Side-chain swaps in a nanobody designed against FliJ

Target, the flagellar protein FliJ from a Myxococcales bacterium: MKRFRFRLSALLQVKTRNRQEAEQAFAACQRELLAGLDALGRLDERLQKGFTVHDPQMQRTEEAYLGRLRVQRQDQAQKVAQLQKQLQQASGAMMQAKREEESVLSLRDKAQEQWRRDALKEAQSTLDDMGYRAGI

Starting binder, a 113-residue nanobody: DVQLVESGGGLVQPGGSLRLSCAASESISSIKAMAWYRQGPGEQRELVAVILSSGSTNYADSVKGRFTISRDNAKNMVYLLMSNLRPEDTAVYYCNRFFEGPWGQGTQVTVSS

This is the structural model for those sequences.
Amino acid sequence: MKRFRFRLSALLQVKTRNRQEAEQAFAACQRELLAGLDALGRLDERLQKGFTVHDPQMQRTEEAYLGRLRVQRQDQAQKVAQLQKQLQQASGAMMQAKREEESVLSLRDKAQEQWRRDALKEAQSTLDDMGYRAGI
Amino acid sequence: DVQLVESGGGLVQPGGSLRLSCAASESISSIKAMAWYRQGPGEQRELVAVILSSGSTNYADSVKGRFTISRDNAKNMVYLLMSNLRPEDTAVYYCNRFFEGPWGQGTQVTVSS
Repeated sequence: MKRFRFRLSALLQVKTRNRQEAEQAFAACQRELLAGLDALGRLDERLQKGFTVHDPQMQRTEEAYLGRLRVQRQDQAQKVAQLQKQLQQASGAMMQAKREEESVLSLRDKAQEQWRRDALKEAQSTLDDMGYRAGI
Repeated sequence: DVQLVESGGGLVQPGGSLRLSCAASESISSIKAMAWYRQGPGEQRELVAVILSSGSTNYADSVKGRFTISRDNAKNMVYLLMSNLRPEDTAVYYCNRFFEGPWGQGTQVTVSS
């Protein structure tokens, strides 16, 4: 009995590569979104703290600064929303690639099981030919 | 992978409060980000709140000031305290490792006037 050879091994290699690439794309999107959320959190902290107003004459300067911070916060929030959509798409692609790889792995498992059963039948037939059993 | 089970949902009147719980099957102390998501009828799942392993939190604008995410690493729990609930908060709420599958069944929150 020769070594087990899986007829779809080239397809499995493609599916494994696709899964690995999808996982890498998902991880990259995840890192970007985490960084974006961190940046948004820092903008929120600055908006909460504002200036320390010790002189009423500084109120207009504080309002202008906070106005600019609110615009930056809005822009960052839009970037975070875009990244959330990209991450959701990357997650779906990753899950699909995992299912496709698992499907082919299941076929390999079945083929290996059948190969083992065939090897066992061949071993029993060899013993029968050597006359270990009373029979023809 | 870590299995996550959501609970604590229910029917509540506008202005009411609920606390959602997320029980993890394994330690969450090494997980960089835990999050709550929600999905309304006919809508895509949206990120509601994130808590990082550092303790930093982030919230969707629609829930900021009303919702609080927290984690208890000793109990392997993540919580979402929801206050001043509105009808638009009605959704199935999910806990997850920042879009790392699989998704659980979620817990239904219904805010009805």

The site lay on the target's helices, where F26, L33, L34, L37, L40, L87, M94 and M95 offered nonpolar surface among polar residues such as Q30, D44, R73 and Q84. Both chains are numbered sequentially, without an antibody numbering scheme. All structures and outcomes come from prediction, not measurement, and real binding may differ. Each mutant was built on and compared with the reference, the best design up to that point.

1. With V50L and N58Y in CDR2, predicted binding was weaker. Binder V50 and N58 had both rested against target L37, and N58 had also hydrogen-bonded to its backbone. The mutant could not be placed reliably. Two larger side chains may have crowded L37, but their effects were not separated.

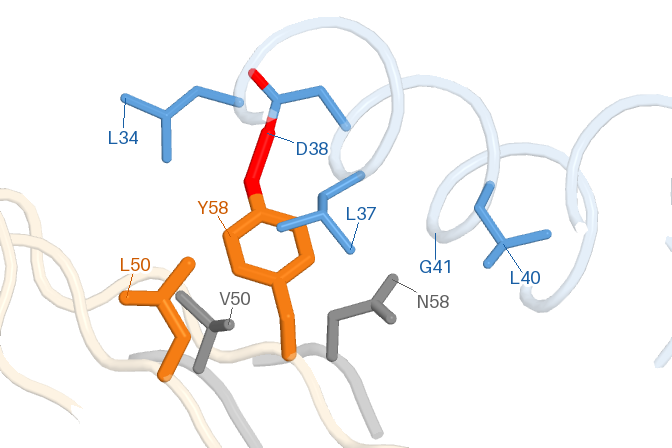
V50L and N58Y near target L37 and L40, with old side chains in gray, new ones in orange and target residues in blue. These views use one predicted model apiece and draw its polar contacts as dashes; the discussion ignores those that don't recur across predictions.

2. N58K with F98R in CDR3 gave a poorer predicted binder. Binder F98 had touched target Q30, L33, L34, L37 and L87, and its backbone had hydrogen-bonded to Q30. No dependable binding arrangement emerged, perhaps because both swaps brought positive charge to leucine-rich surface.

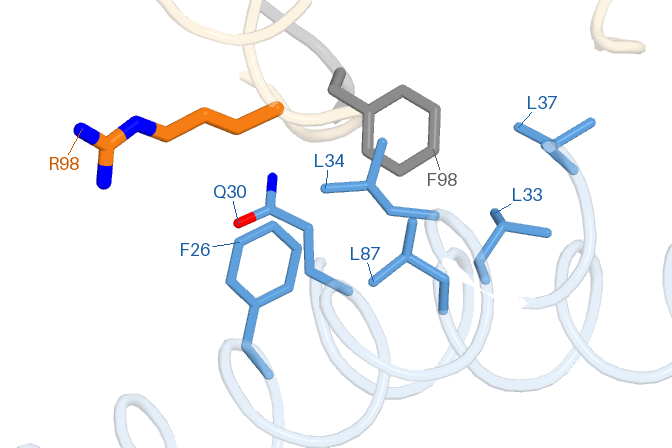
F98R laid onto the reference pose, with target Q30, L33, L34, L37 and L87.

3. The F98A and G101E mutant came out behind in the prediction. Alanine removed the ring that had lain among the target leucines, while glutamate added charge where glycine had made no lasting contact. The mutant's position was uncertain, and neither swap could be blamed individually.

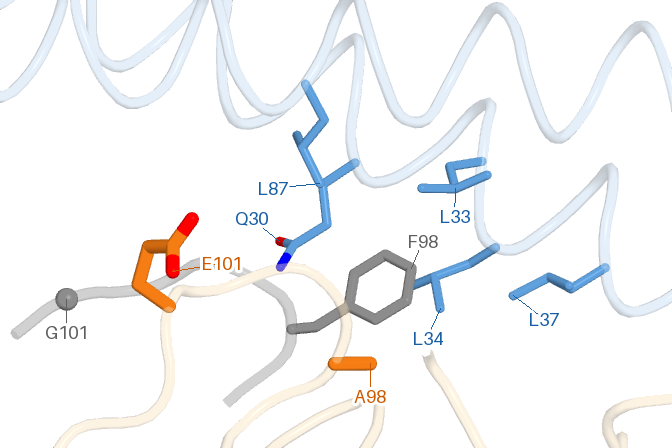
F98A and G101E, with target Q30, L33, L34, L37 and L87.

4. A33Q in CDR1 was expected to reduce affinity. Binder A33 had only grazed target L34. With the longer, polar glutamine, the complex had no reliable geometry, so contacts could not explain the loss.

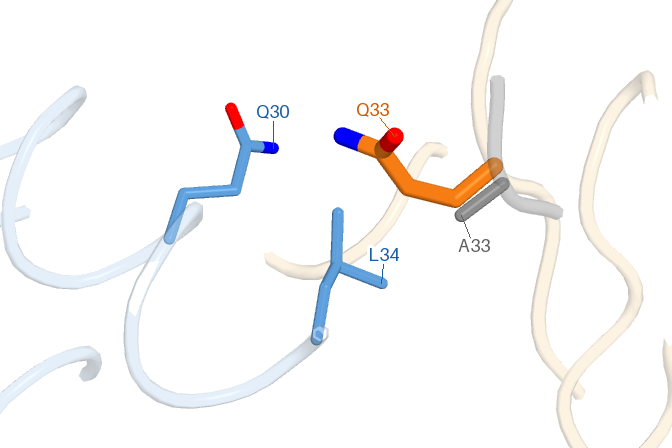
A33Q beside target Q30 and L34.

5. Combining A33Q with N58Y left predicted binding about level. Binder Q33 lay against target L34, and Y58 gave up asparagine's backbone hydrogen bond but covered both L37 and L40. Since A33Q alone had fared worse, tyrosine apparently compensated for it. Neither swap was kept.

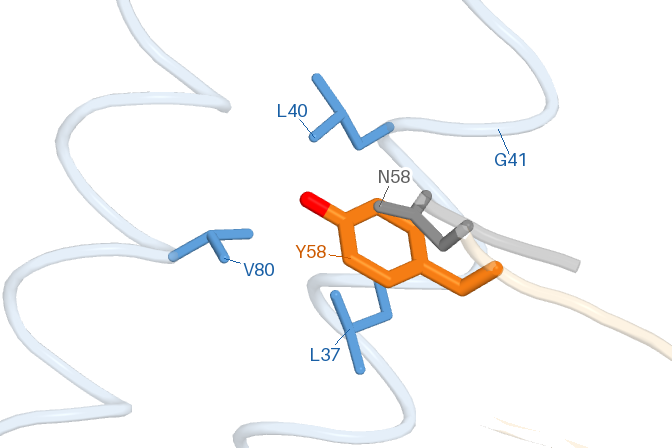
N58Y near target L37, L40, G41 and V80.

6. F98M with E100W made little difference to predicted affinity. Binder M98 retained only target L33 from phenylalanine's contacts, while W100 kept glutamate's contact with F26 and added M94. A loss and a gain may have cancelled. The starting design remained the reference.

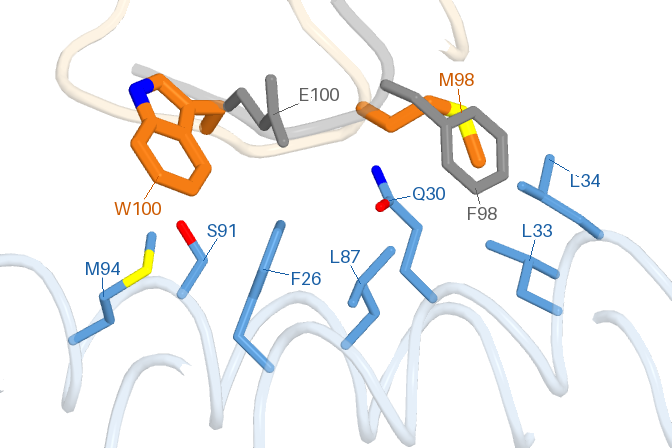
F98M and E100W, with target F26, Q30, L33 and M94.

7. F98S was expected to enhance affinity, and this mutant became the reference. Serine kept the backbone hydrogen bond to target Q30 but none of the ring's packing. Binder F99 left target F26 and gained L34 and L37, suggesting that the loop had rearranged to let the neighboring ring cover those leucines. Despite its many contacts, F98 was dispensable.

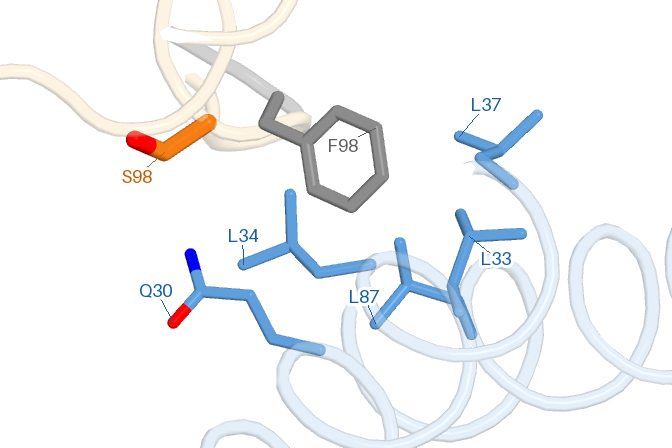
F98S with target Q30, L33, L34, L37 and L87.

8. Predicted binding weakened with L52S in CDR2. Binder L52 had leaned on target L37 and D38, whereas serine made no persistent contact and the nanobody shifted. The leucine's nonpolar bulk probably helped to seat CDR2 on the helix.

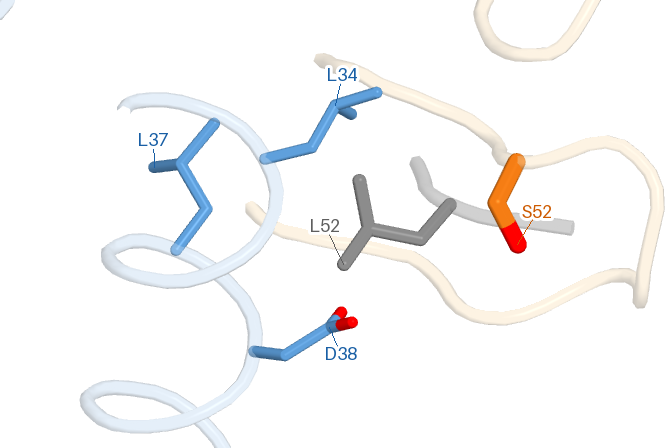
L52S near target L34, L37 and D38.

9. F99W came out far behind in the prediction. Binder F99 had nestled among target L33, L34, L37 and L87, and the mutant found no convincing placement. Tryptophan is also aromatic, but its larger ring system may not have fitted this patch.

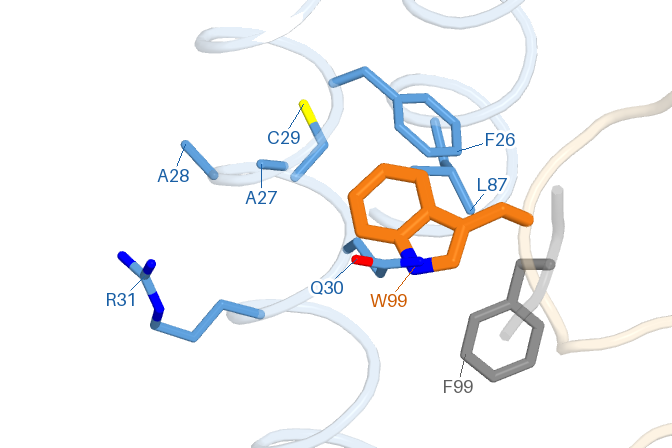
F99W laid onto the reference pose, with target F26, Q30 and L87.

10. N58Y with G101P produced a better predicted binder, which replaced the reference. Binder N58 had by then touched only target L37; tyrosine added L40 and a hydrogen bond to Q84. Where glycine had held no contact, proline met target F26, M94 and M95, and it may also have stiffened CDR3. Both swaps added nonpolar contact, so the gain could not be assigned to either.

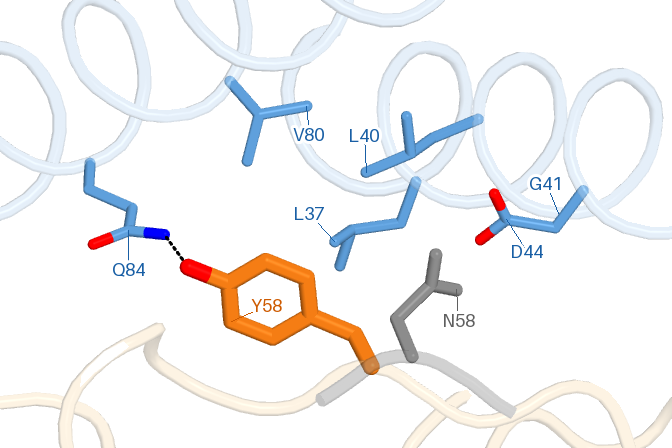
N58Y with target L37, L40 and Q84.

11. Predicted binding was essentially unchanged by E100L, and the swap was not retained. Glutamate had touched target F26 and hydrogen-bonded to Q30, while leucine kept only the F26 contact. The hydrogen bond thus seemed expendable when a nonpolar side chain still lay against the ring.

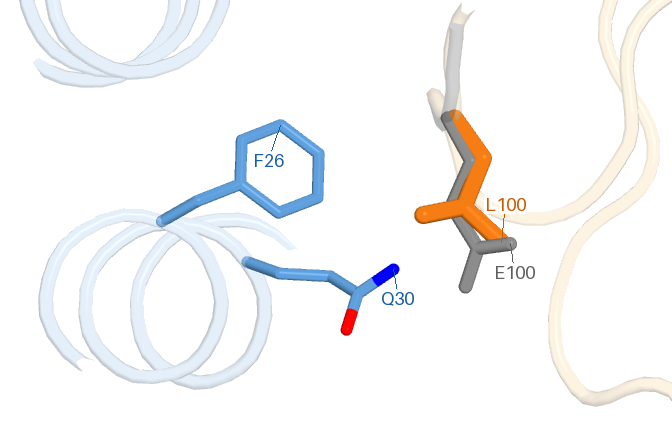
E100L beside target F26 and Q30.

12. E100S together with P101R was expected to lower affinity. Binder S100 only brushed target F26 and Q30, losing glutamate's hydrogen bond. R101 kept M95 but lost proline's contacts with F26 and M94. Thinner coverage of this nonpolar patch, to which both swaps contributed, was a plausible cause.

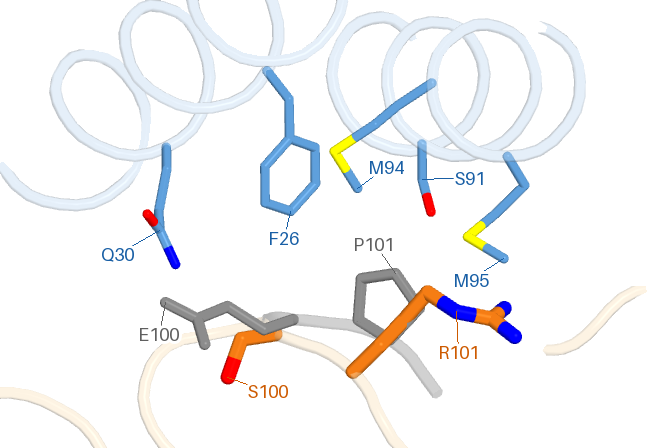
E100S and P101R, with target F26, Q30, M94 and M95.

13. For S98K with P101N, predicted binding was weaker. Lysine kept serine's backbone hydrogen bond to target Q30 and added no contact. Asparagine still touched target M95 and gained a hydrogen bond to S91, but lost F26 and M94. The new bond may not have made up for the lost packing, although the lysine's charge could also have mattered.

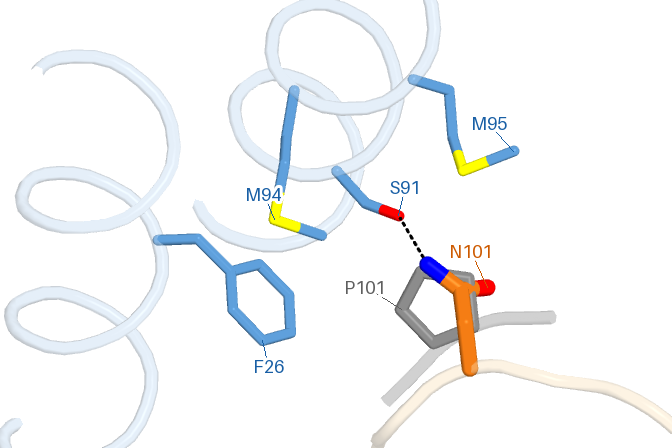
P101N with target F26, S91, M94 and M95.

14. K32D in CDR1 with F99N yielded a much poorer predicted binder, with no credible placement. Binder K32 had lain against target L34, and F99 against L33, L34, L37 and L87. Short polar side chains would cover these leucines poorly. Losing F99 was a likely cause, given the result with tryptophan, but the charge reversal at 32 was not tested alone.

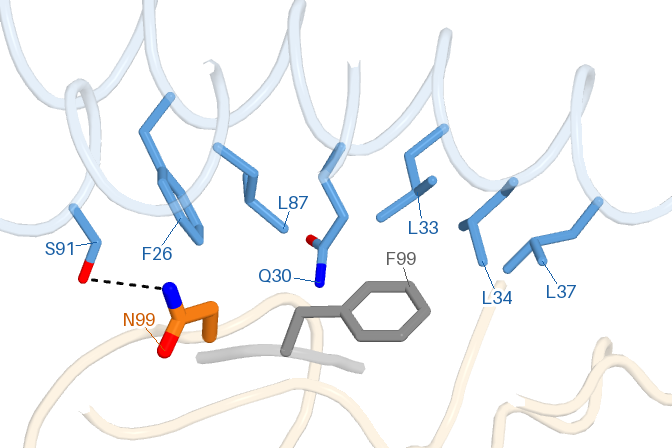
F99N with target L33, L34, L37 and L87.

15. The Y58V and S98L mutant came out ahead in the prediction and became the reference. Valine kept tyrosine's contacts with target L37 and L40 without the hydrogen bond to Q84. Leucine preserved the backbone bond to target Q30 and added packing on L34. Binder F99 moved from target L33, L34 and L37 to Q88 and S91, and binder S56 gained a hydrogen bond to target E45. The benefit may have come from either swap or from this wider adjustment.

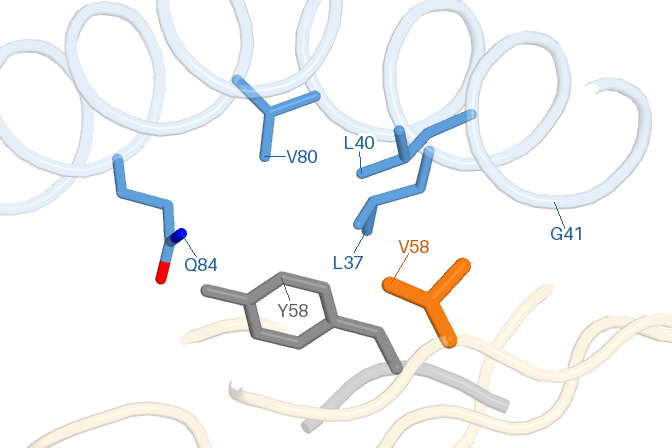
Y58V near target L37, L40 and Q84.

Mutant 15 was the best design overall, differing from the start by N58V, F98L and G101P. Its predicted binding was far stronger than the starting design's, though the modelled interface was only moderately certain.

Final binder: DVQLVESGGGLVQPGGSLRLSCAASESISSIKAMAWYRQGPGEQRELVAVILSSGSTVYADSVKGRFTISRDNAKNMVYLLMSNLRPEDTAVYYCNRLFEPPWGQGTQVTVSS

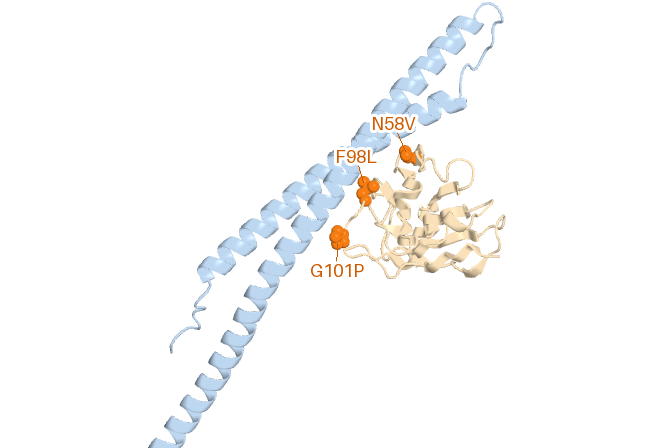
The final complex, with the target in pale blue, the binder in pale orange and side chains that differ from the start as orange spheres.

Overall, the predictions favored moderately sized nonpolar side chains on the target's exposed leucines and methionines. In CDR2, these were V50 and V58 against target L37, with V58 also reaching L40, and L52 beside D38. In CDR3, they favored phenylalanine at 99, finally against target L87, Q88 and S91, and proline at 101 against M94 and M95. Position 98 did well as serine or leucine, each keeping the backbone bond to target Q30, and position 100 accepted glutamate or leucine against F26. Binder D61 and K64 formed salt bridges with target R73 and D44 in the starting and final designs, but were never varied.

The predictions argued against serine at 52, tryptophan at 99 and glutamine at 33 on its own. Mutants with an added charge at 58, 98 or 101, or asparagine at 99 or 101, also fell behind, although each carried two swaps. The modelled target seemed to reward well-fitted nonpolar packing more than sheer bulk or an extra hydrogen bond.